# Mutations in a nanobody against an HxlR family regulator

The target was an HxlR family transcriptional regulator from Flavobacteriaceae, possibly a single domain of it.

Target sequence: MSLIGTKWKPLILFHLLEGGLRSGVLQKKILGISNKMFTQTVRELEKDGLITRTVFPVVPPKVEYRLSPRGKSLEAILRSLDKWGLEDCKK

Starting nanobody, numbered sequentially: EVQLVESGGGLVQTGDSLRLSCAASGSTSPFYIMAWFRQAPGKQRELVARVDIDGDTAYADFAKVRFTISRDTAKQTVYLQMSSLRPEDTAVYYCAVQLFPRTYWGQGTQVTVSS

Modelled complex:
Amino acid sequence: MSLIGTKWKPLILFHLLEGGLRSGVLQKKILGISNKMFTQTVRELEKDGLITRTVFPVVPPKVEYRLSPRGKSLEAILRSLDKWGLEDCKK
Amino acid sequence: EVQLVESGGGLVQTGDSLRLSCAASGSTSPFYIMAWFRQAPGKQRELVARVDIDGDTAYADFAKVRFTISRDTAKQTVYLQMSSLRPEDTAVYYCAVQLFPRTYWGQGTQVTVSS
């Protein structure tokens, strides 16, 4: 089953390649995604074992997402998709 | 290289309708997301509506009843039909598209609604 076939998951995974991001920052990387859809997608990625979620015990709670080792293993695929898109735009 | 051309803005009266168009060029691949945002003077840019590659739509609360987003995949064009326009809808309207992983923005089209 291709992880790349899910429309939101590759975008989230790509933006976590450089390190963990706060939930709100990550959500802003996906053009116009709703809070509901964003939350559902990160829950699926966590269930898939591709990202980890950290909740800091402060008020209000701070949430951070980060790639798991399994999620990081997709780096070459994700960067290949980026490279392919850049070459298409140049043409 | 992705280029966006917005059109259809202008000056209208309260209660009028207006249809915005945004034609995207520079890519043969379908866009994951096509969207309209707006920015009124002194305010932050805000989402109006988006449509994704599967045709699913989402709207900001202020837009849910009065505005309709649609896309024509063959023409790589996104539309925003605005009805029952009010003075508070006055803003620069921006087209935006996302082609993995990047977001591209148009230069904007002014919509002005007079009372």

All structures and effects described here are model predictions, and none was tested by experiment.

## The loops facing the target's C-terminal helix

The first variant combined G26Y, T28H and I53S and ranked better than the starting nanobody, becoming the baseline, the best design so far. His28 gave up threonine's hydrogen bonds to target Asp88, and neither Tyr26 nor Ser53 made steady contact. Nearby, however, binder Val2 packed against target Cys89 and binder Pro30 against target Trp84. CDR1 may have settled differently, but no single mutation could be credited.

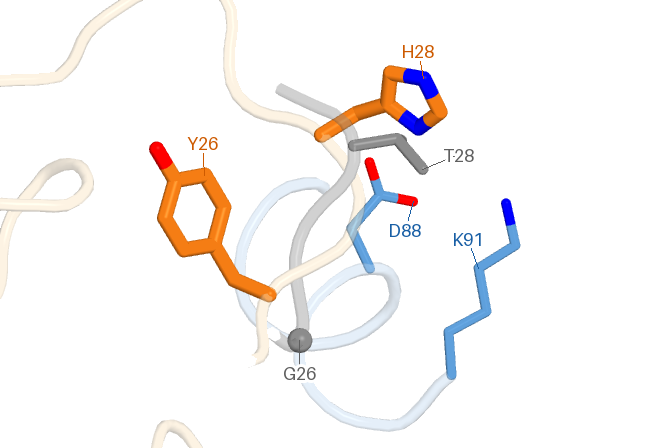
T28H and G26Y near target Asp88 and Lys91, with old side chains in gray, new ones in orange and target residues in blue. Throughout, dashed lines are the polar contacts of just the one model drawn; only those that persist from model to model count as bonds in the text.

P101D, in CDR3, was predicted to weaken binding greatly. Proline had packed against target Phe14 and Asp82, and with aspartate the nanobody could not be placed reliably. A carboxylate probably suited neither the aromatic ring nor the neighboring negative charge.

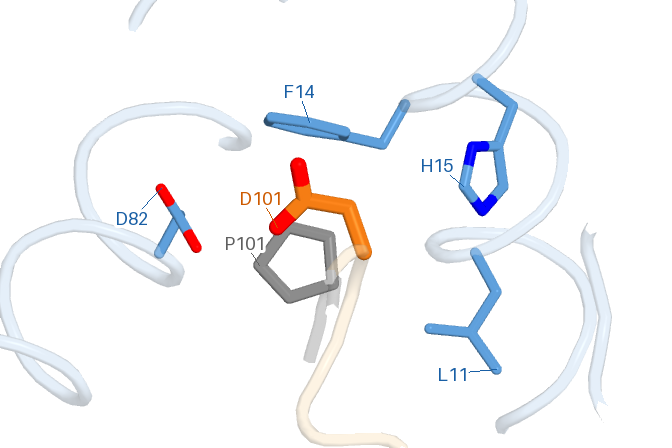
P101D with target Leu11, Phe14, His15 and Asp82.

Together, H28S, P30R and S53R ranked worse than the baseline. Arg30 kept the packing on target Trp84 and added a salt bridge to Asp88, while Ser28 only grazed the target and Arg53 found no steady partner. Binder Ser27 lost its hydrogen bond to the target's Asp88 backbone. The new salt bridge did not guarantee a net gain.

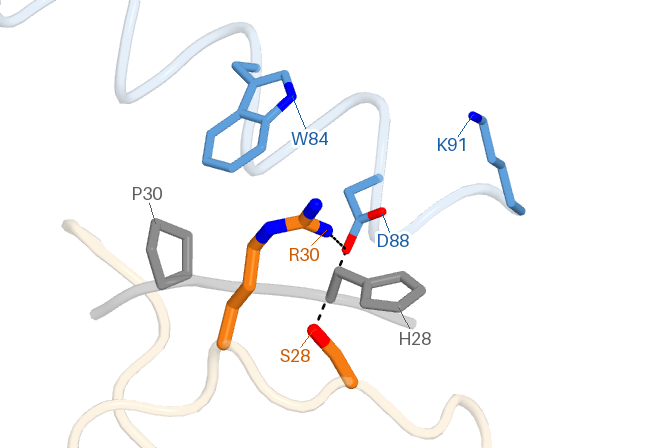
P30R and H28S with target Trp84, Asp88 and Lys91.

## The surfaces around target Leu31 and Phe14

A96V, at the base of CDR3, was expected to reduce affinity sharply. Valine still touched target Leu31, as alanine had, but binder Thr103 and Trp105 lost their packing on that leucine. The branched side chain probably crowded a site where the target already supplied the hydrophobic bulk.

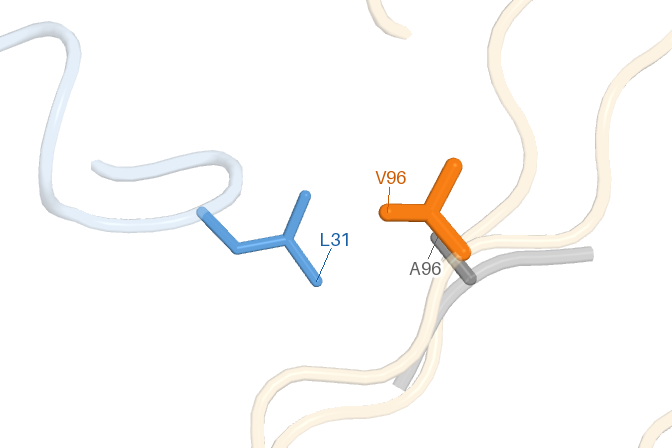
A96V with target Leu31.

The pair A96L and T103V ranked far worse. Both original residues had packed against target Leu31, and the variant gave no dependable binding geometry. This was consistent with crowding at binder position 96, although removal of the Thr103 hydroxyl may have contributed.

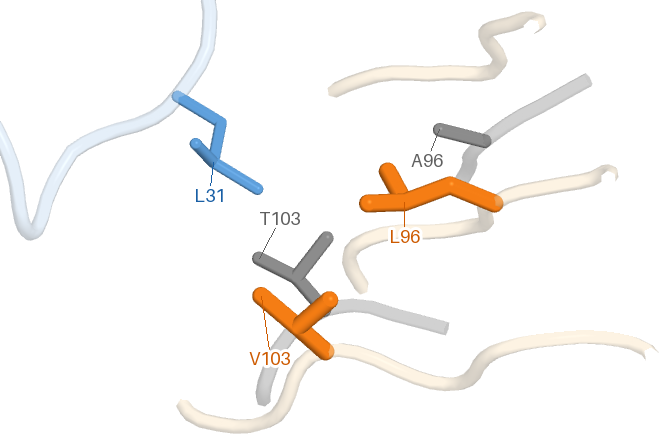
A96L and T103V with target Leu31.

Combining F31M with F100N was predicted to weaken binding severely. Binder Phe31 had only brushed target Leu81, whereas Phe100 had lain against target Pro10, Leu11, Phe14, Leu81 and Asp82. No convincing complex emerged, most plausibly because a small polar amide could not replace the ring in this largely nonpolar pocket.

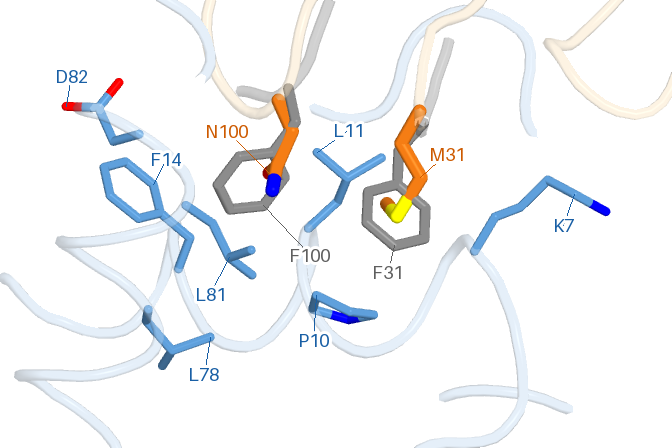
F100N and F31M with target Lys7, Pro10, Leu11, Phe14, Leu78, Leu81 and Asp82.

A variant carrying S27L, F31N and R102Q ranked far below the baseline. It removed the serine that hydrogen-bonded to the target's Asp88 backbone, a peripheral aromatic ring, and the arginine that paired with target Asp82 and packed on Leu86. Its placement was too uncertain to separate these effects.

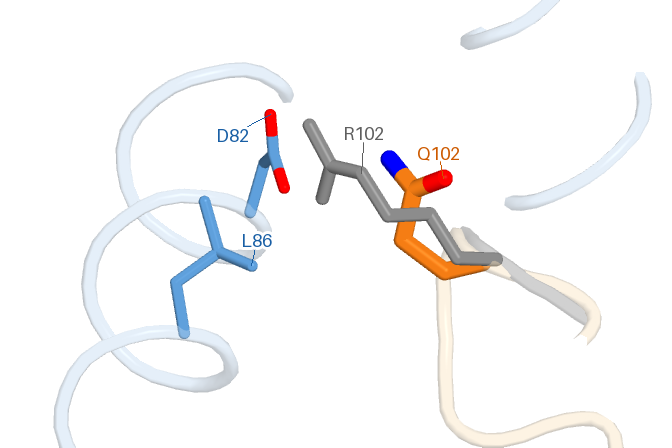
R102Q with target Asp82 and Leu86.

I33A, in CDR1, was expected to enhance affinity and entered the baseline. Isoleucine had packed against target Trp8 and Leu31, while alanine made only glancing contact with Leu31 and Gly32. Further along the interface, binder His28 now packed on target Trp84, Gly85 and Asp88, although binder Val2, Ser27 and Pro30 lost contacts. Removing bulk may have let the loop seat more comfortably.

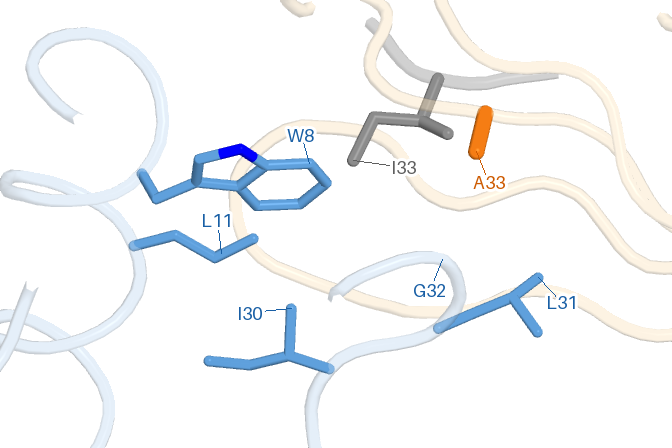
I33A with target Trp8, Leu11, Ile30, Leu31 and Gly32.

With R102N, the design ranked worse. The salt bridge to target Asp82 disappeared, and asparagine made no lasting contact. This isolated mutation suggested that arginine's reach and positive charge were useful here.

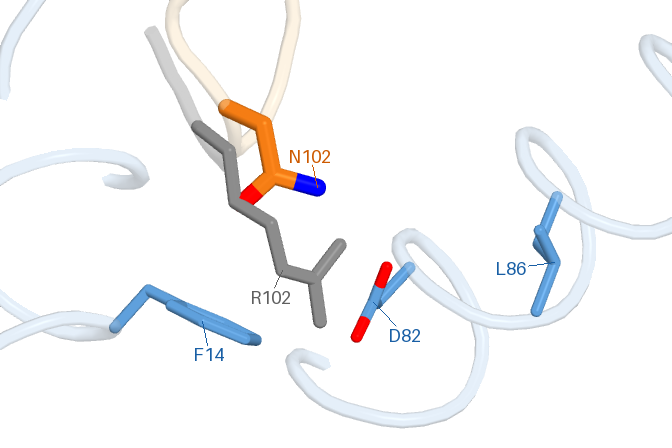
R102N with target Phe14, Asp82 and Leu86.

## CDR1 and the edges of the interface

S27G and L99A were jointly predicted to weaken binding. Glycine lost serine's packing on target Asp88, and binder His28 lost its packing on the same helix, while position 99 merely skimmed target Leu11 before and after. A more flexible CDR1 was one possible cause.

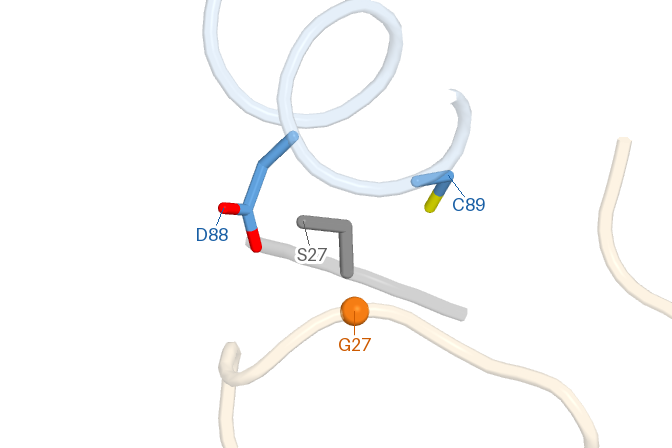
S27G with target Asp88 and Cys89.

The triple mutation H28P, Y32S and P101I ranked far worse. In the baseline, His28 had hydrogen-bonded to target Asp88, Tyr32 had covered target Lys7, Trp8 and Leu11, and Pro101 had rested on target Phe14 and Asp82. With all of these altered, no reliable arrangement was found and no one cause could be identified.

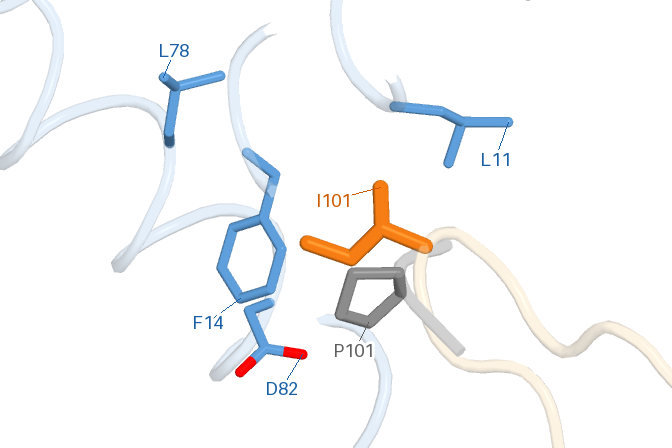
P101I with target Leu11, Phe14, Leu78 and Asp82.

In CDR2, D52T with S53T left the ranking essentially unchanged, and the baseline was kept. Both the Asp52 salt bridge and the Ser53 hydrogen bond to target Lys7 were lost. These interactions appeared dispensable, perhaps because binder Asp54 also served that lysine.

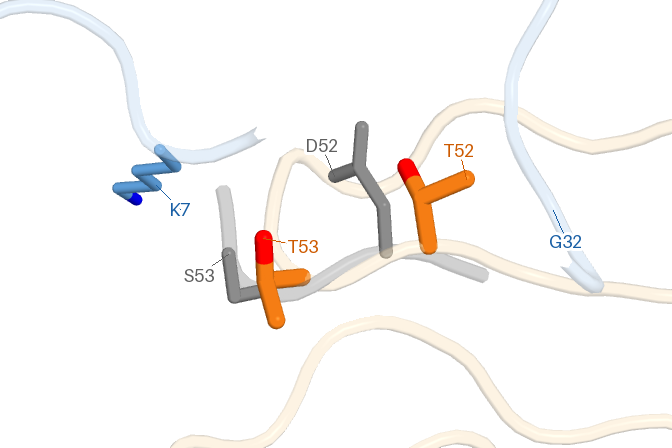
D52T and S53T with target Lys7 and Gly32.

A reduction in affinity was expected for S29N with D52E. Asn29 packed on target Gly85 but lacked serine's hydrogen bond to its backbone. Glu52 kept the negative charge yet lost the salt bridge to target Lys7. Since the preceding variant had tolerated losing that bridge, the cost more likely arose at position 29 or from glutamate's extra length.

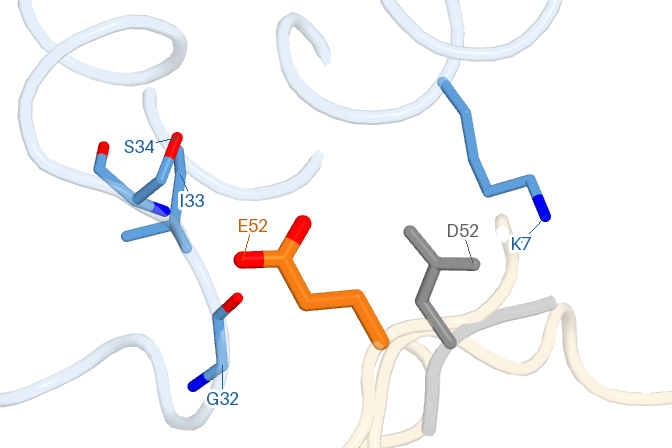
D52E with target Lys7, Gly32, Ile33 and Ser34.

S29R with A58G was predicted to strengthen binding, and both were carried forward. Arg29 retained the hydrogen bond to the target's Gly85 backbone, packed on Trp84 and formed a salt bridge with Asp88, a natural fit for a long cationic side chain. Binder Tyr26 also engaged target Asp88 and Cys89, while binder His28 left target Trp84 and Gly85. Position 58 made no steady contact in either form, so arginine was the likelier contributor, though it was not tested alone.

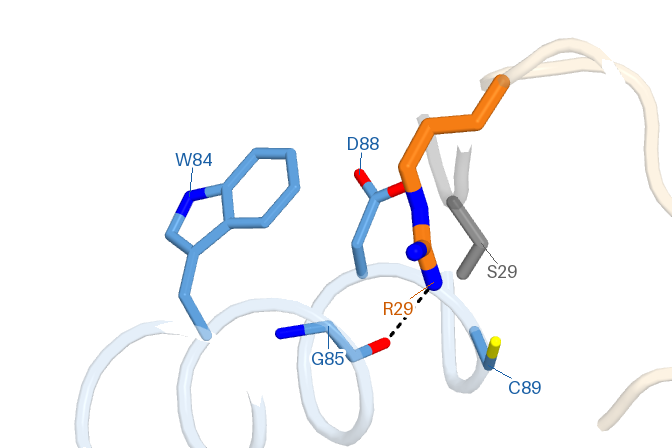
S29R with target Trp84, Gly85, Asp88 and Cys89, with the previous binder laid onto the new pose.

## The aromatic contacts and the CDR1 arrangement

Against this baseline, L99A with F100A ranked far worse. Leu99 had been marginal, but Phe100 had occupied the target pocket, including Leu78, and the variant could not be positioned with confidence. L99A had appeared earlier in a milder setback, pointing to loss of the ring as the main cause.

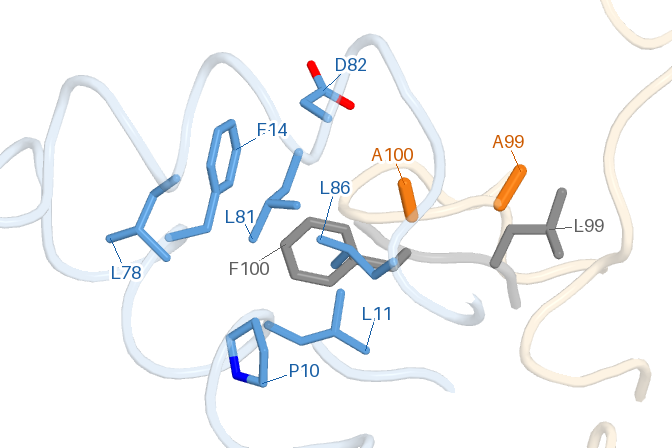
F100A and L99A with target Pro10, Leu11, Phe14, Leu78, Leu81, Asp82 and Leu86.

Y32N with Y104R was expected to reduce affinity substantially. Asn32 kept contact with target Leu11 but lost tyrosine's packing on Lys7 and Trp8, while position 104 stayed peripheral. Binder Arg29 also lost its bonds to target Gly85 and Asp88, suggesting that the Tyr32 ring had helped position CDR1.

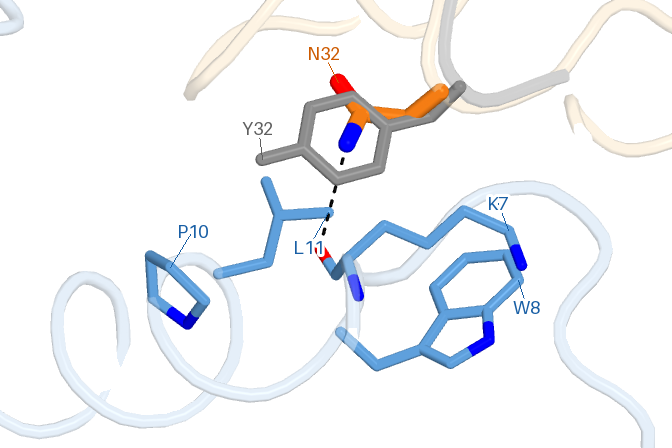
Y32N with target Lys7, Trp8, Pro10 and Leu11.

A large drop in rank followed H28S, R29S and P30R. Neither serine held the target steadily, so the His28 and Arg29 interactions with target Asp88 vanished, as did the hydrogen bond from binder Tyr26. Arg30 only packed on target Gly85. An arginine one position along did not appear to compensate.

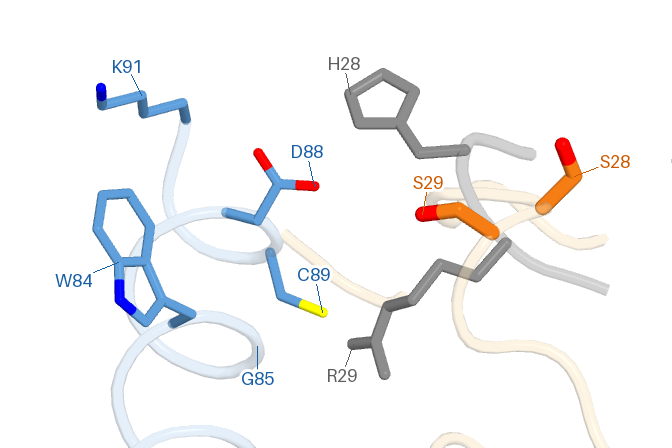
R29S and H28S with target Trp84, Gly85, Asp88, Cys89 and Lys91.

Y26G, H28S and A33I together were predicted to weaken binding markedly. Ile33 recovered its packing on target Trp8 and Leu31, but Gly26 and Ser28 lacked their predecessors' hydrogen bonds to target Asp88. The result agreed with the earlier preference for Ala33, although the losses at positions 26 and 28 could also have explained it.

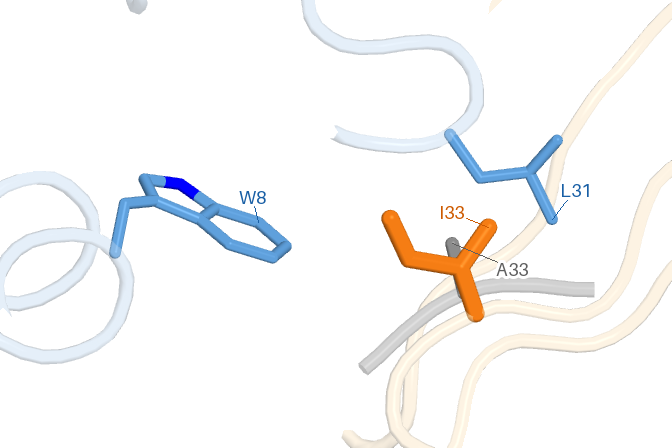
A33I with target Trp8 and Leu31.

## The complete interface

The best design carried G26Y, T28H, S29R, I33A, I53S and A58G. It ranked far better than the starting nanobody, and its interface was predicted with moderate confidence.

Final sequence: EVQLVESGGGLVQTGDSLRLSCAASYSHRPFYAMAWFRQAPGKQRELVARVDSDGDTGYADFAKVRFTISRDTAKQTVYLQMSSLRPEDTAVYYCAVQLFPRTYWGQGTQVTVSS

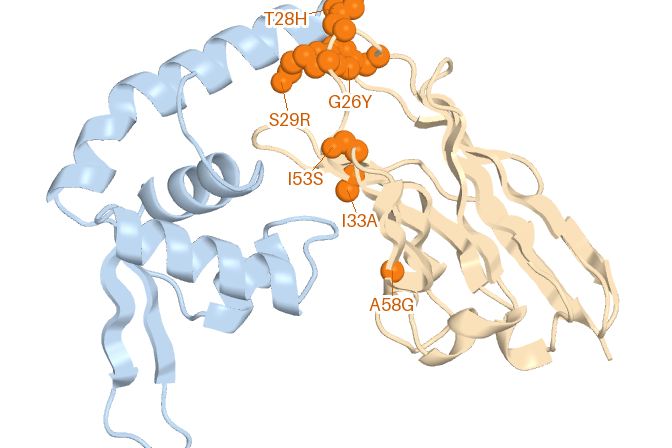
The final complex, with the target in pale blue, the binder in pale orange and side chains that differ from the start as orange spheres.

The predictions favored an aromatic ring at binder position 100 in the pocket around target Leu11, Phe14 and Leu81, flanked by Pro101 and by Arg102 pairing with target Asp82. Around target Leu31, they favored small side chains at binder positions 33 and 96. In CDR1, the preferred combination placed Tyr26, His28 and Arg29 against target Asp88 and its neighbors, with Tyr32 covering target Lys7, Trp8 and Leu11, although this evidence came from combined mutations. Binder positions 52 and 53 tolerated threonine. The changes to avoid were added bulk at 96, an acid at 101, a short neutral residue at 102, and loss of the rings at 32 and 100.